User: The target is an oxidoreductase FAD/NAD(P)-binding domain-containing protein from Penicillium vulpinum, or one domain of it: MWYTKGHFRKIGMVAGGTGVMPMYQLIRAICENDTGTTEVSLLYANRSESDILLCGELERFARQYAKNFRLRYILDSAPEGWTYGSGYVDRTVLAEQLPALSPDTKVMLCGPPGMVNATKKNLFALSIAKPG

The starting design is a 75-residue minibinder: QSESTITLKLKGVKDVFGKPVKFVRFTFDKKTKFLTMSVGDDDDEEVEFEMLVLPDEDEVEAFIDLLLRTLLFPQ

This is the structural model for those sequences.
Amino acid sequence: MWYTKGHFRKIGMVAGGTGVMPMYQLIRAICENDTGTTEVSLLYANRSESDILLCGELERFARQYAKNFRLRYILDSAPEGWTYGSGYVDRTVLAEQLPALSPDTKVMLCGPPGMVNATKKNLFALSIAKPG
Amino acid sequence: QSESTITLKLKGVKDVFGKPVKFVRFTFDKKTKFLTMSVGDDDDEEVEFEMLVLPDEDEVEAFIDLLLRTLLFPQ
Repeated sequence: MWYTKGHFRKIGMVAGGTGVMPMYQLIRAICENDTGTTEVSLLYANRSESDILLCGELERFARQYAKNFRLRYILDSAPEGWTYGSGYVDRTVLAEQLPALSPDTKVMLCGPPGMVNATKKNLFALSIAKPG
Repeated sequence: QSESTITLKLKGVKDVFGKPVKFVRFTFDKKTKFLTMSVGDDDDEEVEFEMLVLPDEDEVEAFIDLLLRTLLFPQ
């Protein structure tokens, strides 16, 4: 098996739209080959509930691999009764939903350029704001 | 000024979307600590991943290996 268990302790993922496709492949590889030493958190942003791809697979992994994998959605236009986040991926959402930015944490981004660029700026601001 | 780039030429490889790819490029920016993975064919270049790697440059190679093995060379 090519994946080295425990090499990355915490991985925060921010996906938008079709950017979830490469993220899912990474999540599957980690969950199927790890005993709970690498934590993956996925924040998956879409405009509406109907835009969510792979929701069955992602939710199945979140139930089966709850020790390794945490799933959060955020929608621009959330329907009534929505139990996940709504609004934009801003600095507050990133601080709440991703692992703490530390030497053990890696963050991956994939999605529309606007989301990626805004998230890069917010992550940089969060990394500067924390003590050393 | 602070970017390092590695390009690998590929044959017979498809990305996670089934699109043929002829190269993959990794760019690491020491100032921002972003590692960018780009894949493309003869016609264009697309960015599939951007990753914030905090804080160590010595973890970049391990991440490149993970990305290659998972996204371009699954077995």

Where does it sit?

Advisor: Binder strand 4 pairs with the target strand at V107 and L109. Binder helix 1 lies against target W2, F8 and L26, and a loop covers target M21 and P22. All structures and binding effects here are a prediction model's plausible estimates, not measurements.

User: Taking that binder as the reference, what about M to L at position 51 with L to S at position 52?

Advisor: In strand 4, M51 touches target M108, and L52 hydrogen-bonds to target V107, backbone to backbone. The pair is predicted to improve binding greatly and becomes the reference. L51 now touches target C110 and S52 pairs with target L109, suggesting a shifted strand register, though neither mutation can be credited alone.

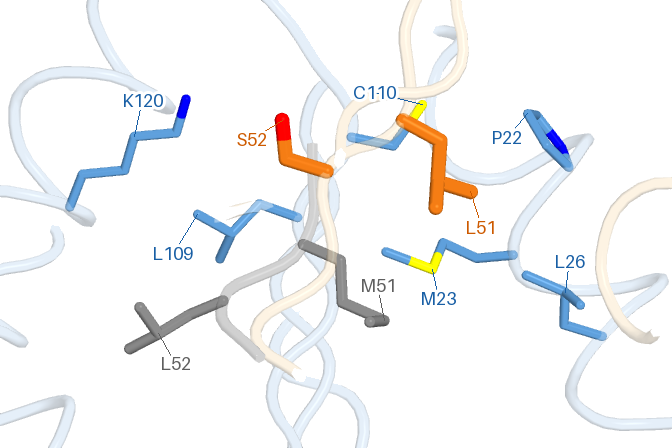
Mutations at 51 and 52, old side chains gray and new orange, with target residues including L109 and C110 in blue. Throughout, dashed lines are the polar contacts of just the one model drawn; the text goes by what most predictions agree on, which may be fewer bonds.

User: L to S at position 51 with S to M at position 52?

Advisor: These residues meet target C110 and L109. The change is predicted to impair binding severely, leaving no reliable pose. Position 51 may need a hydrophobic side chain.

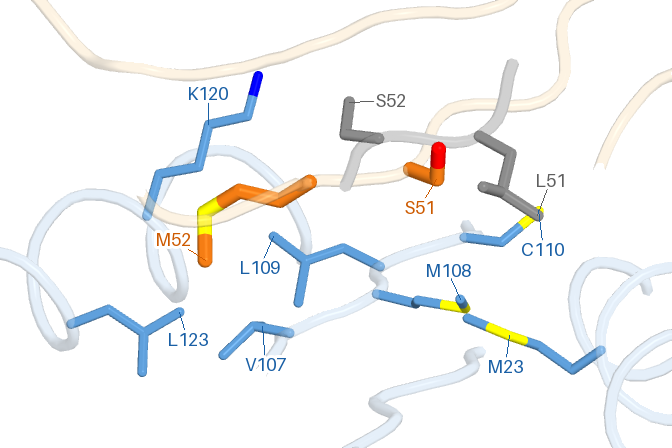
Mutations at 51 and 52, overlaid near target V107 through C110.

User: E to S at position 50?

Advisor: E50, in strand 4, only grazes target L109 and C110. Serine is predicted to impair binding. It grazes these and G111, while binder T32 loses target F124, which explains little.

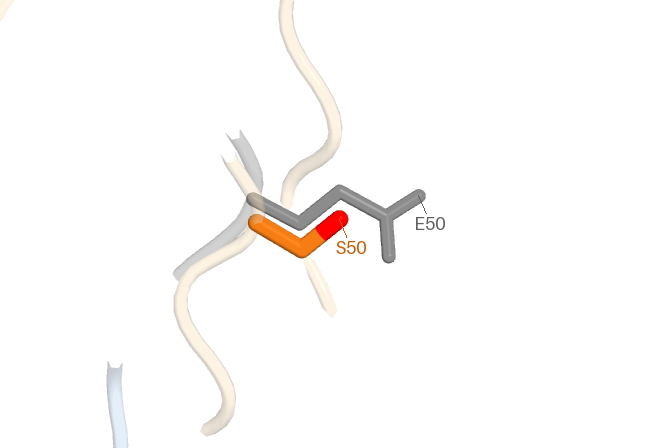
E to S at binder position 50.

User: V to P at position 16?

Advisor: This loop valine touches target M21, P22 and Q25. Proline is predicted to impair binding greatly. It loses M21, but other contacts come and go, so the cause is unclear.

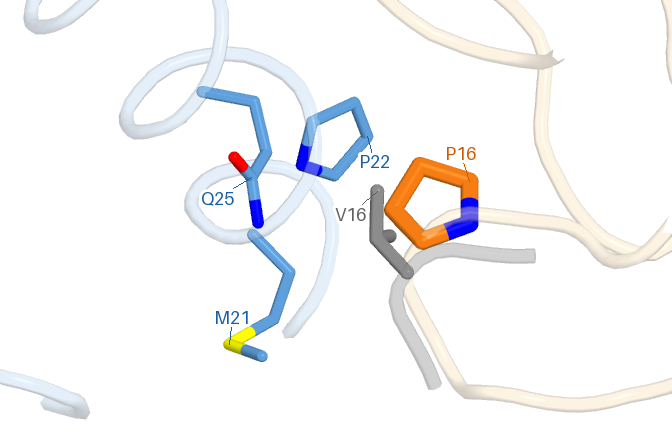
V to P at position 16, beside target M21, P22 and Q25.

User: E to K at position 50 with L to R at position 66?

Advisor: E50 skims target L109 and C110, while L66, in helix 1, rests on target W2 and L26. Together they are predicted to impair binding sharply. No dependable pose emerges, perhaps because arginine brings charge into a hydrophobic patch.

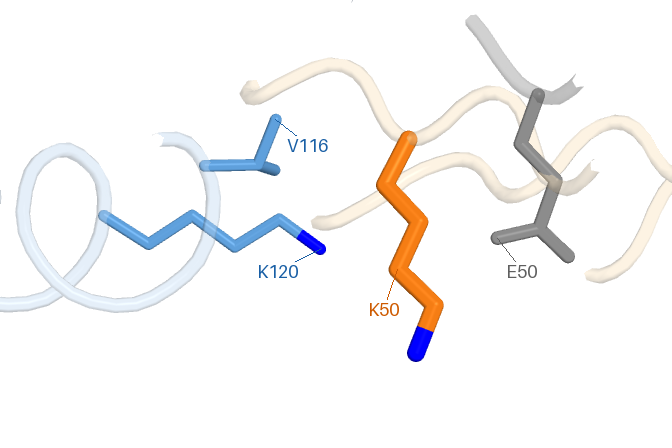
E to K at position 50, overlaid near target V116 and K120.

User: F to S at position 17?

Advisor: This loop ring covers target T18, M21 and P22. Removing it is predicted to impair binding greatly, leaving the placement uncertain. Serine is probably too small and polar to substitute.

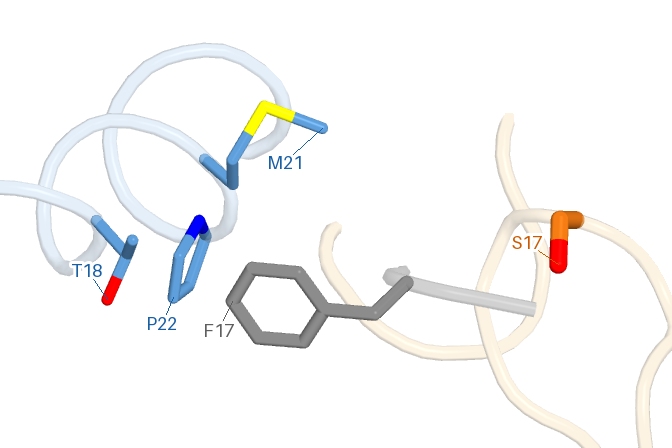
F to S at position 17, overlaid near target T18, M21 and P22.

User: R to L at position 69?

Advisor: R69, in helix 1, lies against target W2. Leucine is predicted to impair binding severely, with no trustworthy pose. Arginine's flat, charged tip may suit the tryptophan ring.

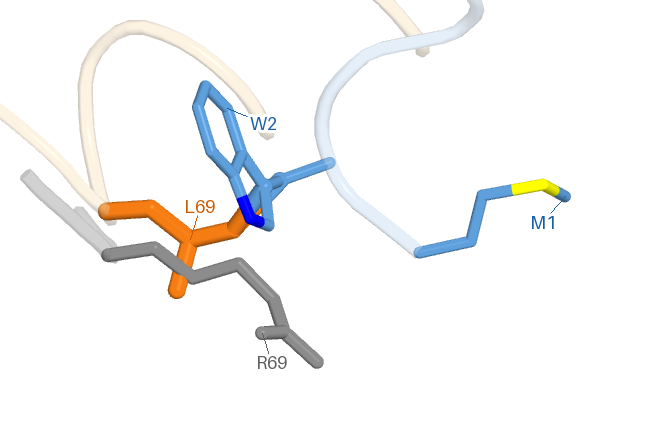
R to L at position 69, near target M1 and W2.

User: E to W at position 59?

Advisor: E59, in helix 1, touches target F8 and forms a salt bridge with target K106. The mutation is predicted to impair binding greatly. The pose is unresolved; lost charge and added bulk could both contribute.

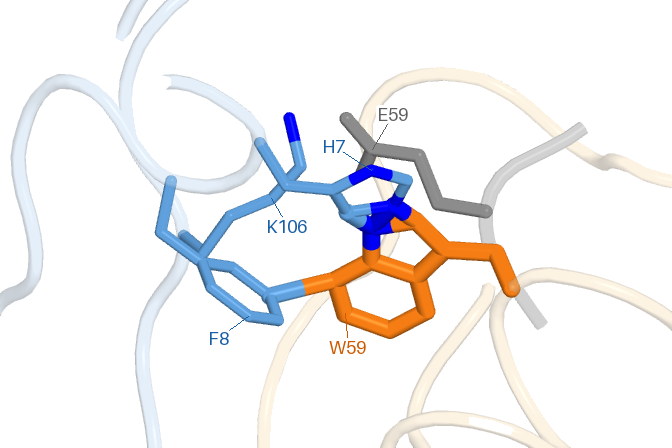
E to W at position 59, near target H7, F8 and K106.

User: E to P at position 59 with D to A at position 65?

Advisor: E59 bridges to target K106, while D65, further along the helix, brushes target W2. This design is predicted to impair binding heavily and has no reliable pose. Proline removes the charge and may distort the helix.

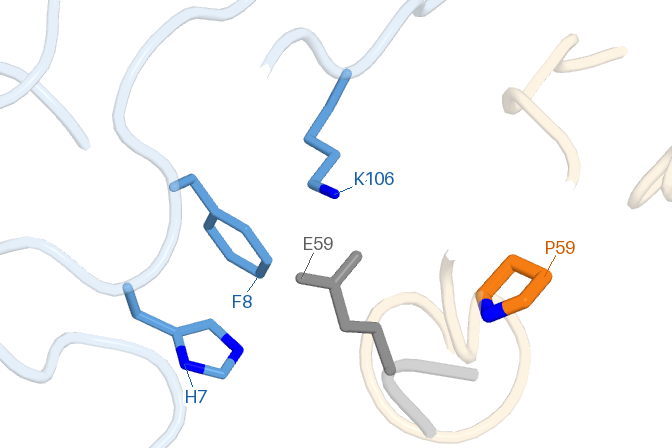
E to P at position 59, overlaid near target H7, F8 and K106.

User: V to L at position 16 with E to D at position 59?

Advisor: V16 meets target M21, P22 and Q25, and E59 meets target F8 and K106. The pair is predicted to impair binding greatly. D59 keeps the salt bridge and hydrogen-bonds to target H7, but L16 retains only Q25, and binder F17 loses target T18 and P22. Poorer loop packing may be responsible.

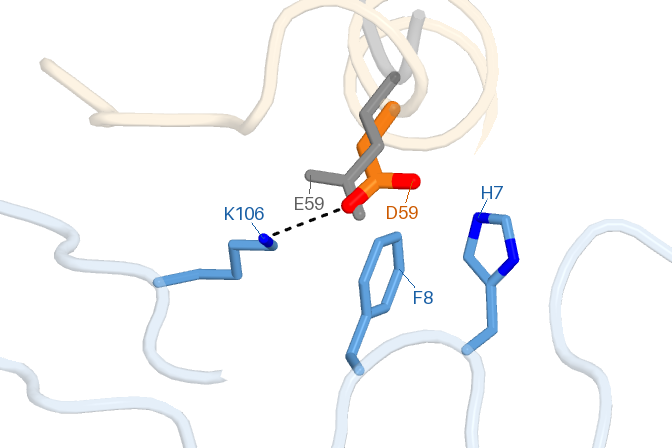
E to D at position 59, near target H7, F8 and K106.

User: S to D at position 52 with A to F at position 62?

Advisor: S52 pairs with target L109, and A62, in helix 1, hardly reaches target H7. This design is predicted to improve binding and becomes the reference. D52 keeps the pairing and adds a salt bridge to target K120, while F62 meets target Y3 and F8. Charge pairing, aromatic packing or both could help.

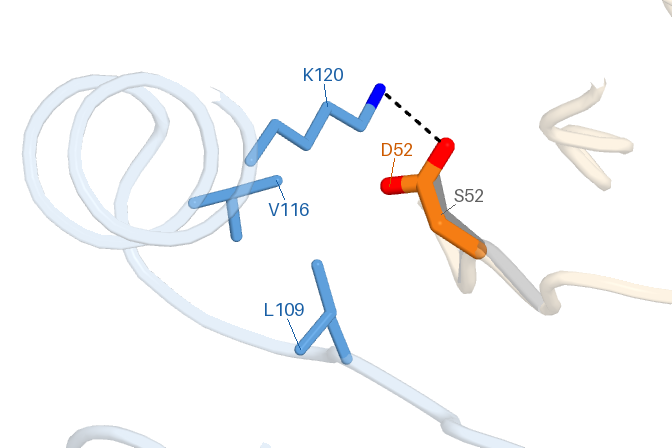
S to D at position 52, near target L109, V116 and K120.

User: L to I at position 66?

Advisor: In this reference, L66 just brushes target M108. Isoleucine is predicted to impair binding greatly. It touches target W2 and L26, so the contacts offer no explanation; its beta branching may suit the helix poorly.

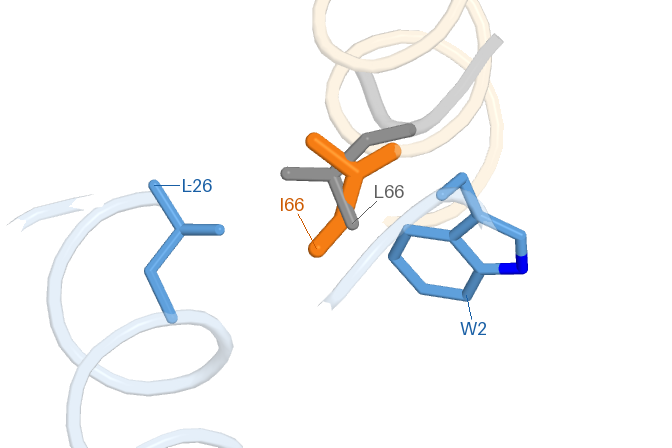
L to I at position 66, near target W2 and L26.

User: F to S at position 17, on this reference?

Advisor: F17 still covers target T18, M21 and P22. Again, serine is predicted to impair binding. It makes no lasting contact, and binder V16 loses target M21 and P22, suggesting that the ring anchors the loop.

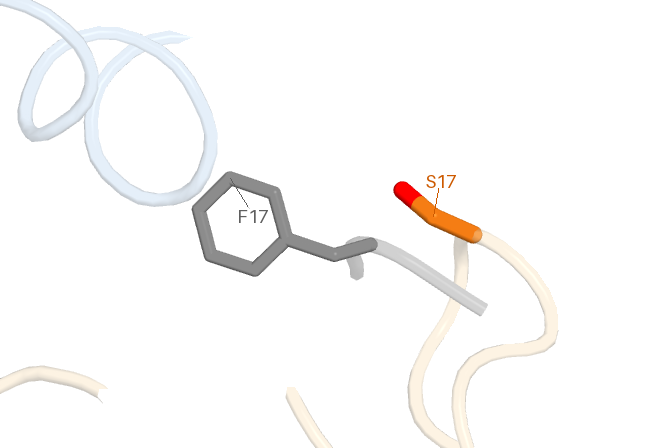
F to S at binder position 17.

User: F to D at position 34 with F to L at position 49?

Advisor: F34, in strand 3, touches target L109 and K120; F49, in strand 4, touches target P22. Replacing both is predicted to impair binding severely. No dependable pose remains, possibly because the sheet loses hydrophobic packing.

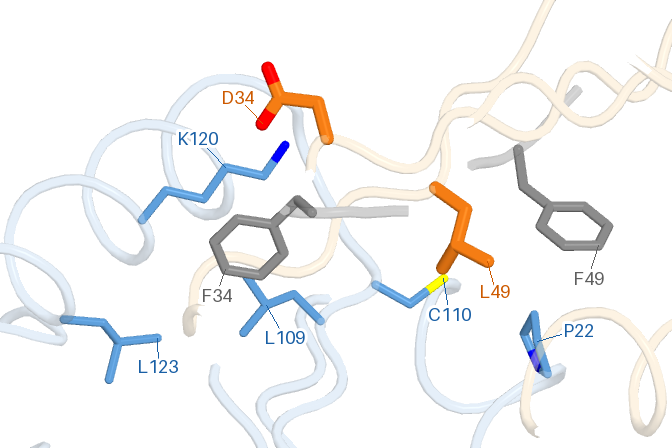
Mutations at 34 and 49, overlaid near target P22, L109 and K120.

User: V to Y at position 53 with E to Y at position 59?

Advisor: V53, in strand 4, rests on target M108, and E59 bridges to target K106. The tyrosines are predicted to impair binding greatly, with the placement uncertain. Crowding or lost charge could explain it.

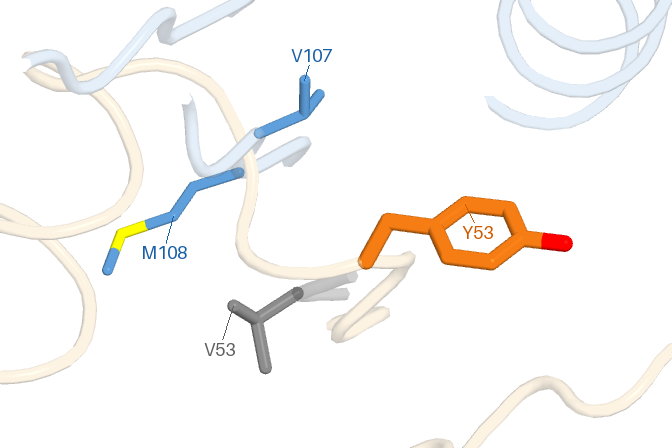
V to Y at position 53, overlaid near target V107 and M108.

User: V to P at position 16, on this reference?

Advisor: V16 still touches target M21, P22 and Q25. Here proline is predicted to improve binding, giving a new reference. It keeps P22 and Q25 as before, and binder F73 gains target Q25. The contacts hardly explain the reversal, but proline's effect appears to depend on the background, which now includes D52 and F62.

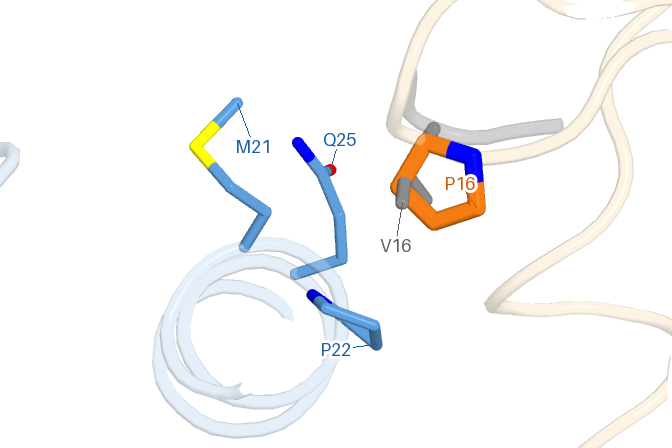
V to P at position 16, beside target M21, P22 and Q25.

User: F to D at position 62?

Advisor: F62 now lies against target W2 and F8. Aspartate is predicted to impair binding greatly. It retains only F8, and binder L51 loses target L26. A small charged group probably suits this aromatic patch poorly.

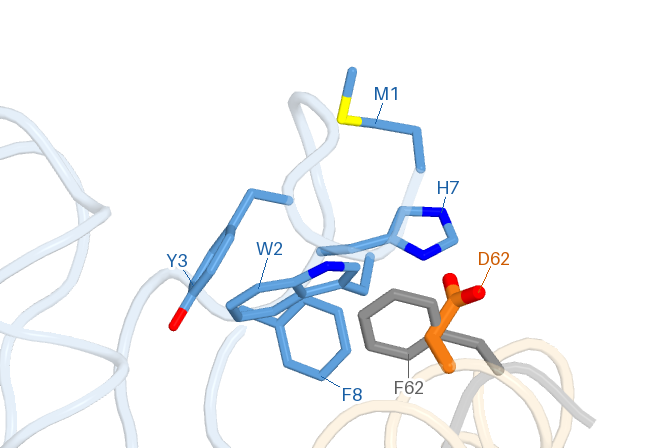
F to D at position 62, near target W2, Y3 and F8.

User: Which design comes out best?

Advisor: The one carrying P16, L51, D52 and F62, which together are predicted to improve binding greatly over the start: QSESTITLKLKGVKDPFGKPVKFVRFTFDKKTKFLTMSVGDDDDEEVEFELDVLPDEDEVEFFIDLLLRTLLFPQ

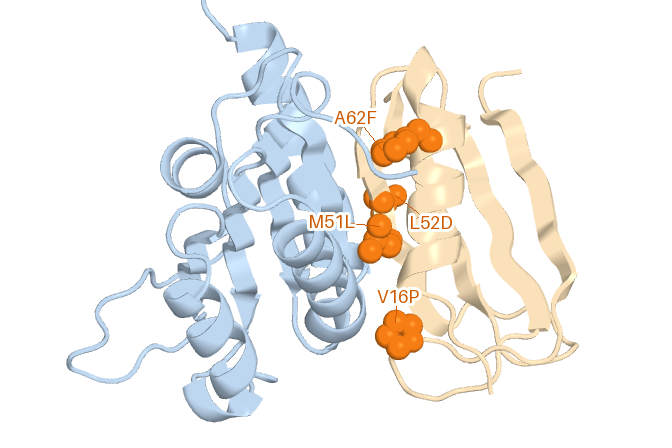
The final complex, target pale blue and binder pale orange, with mutated side chains as orange spheres.

User: What does this target want from a binder?

Advisor: The predictions favor a strand paired with target V107 and L109, supported by hydrophobic binder residues F34, F49, L51 and V53. Acidic side chains meet the target's lysines: D52 at K120, and D56 and E59 at K106. They also favor aromatic rings at binder position 17, over target M21 and P22, and at 62, against target W2 and F8, with binder L66 and R69 kept beside W2.

They disfavor small polar replacements for those rings, tryptophan at 59, leucine at 69 and even isoleucine at 66. Proline at 16 is favored only in the design that already has D52 and F62.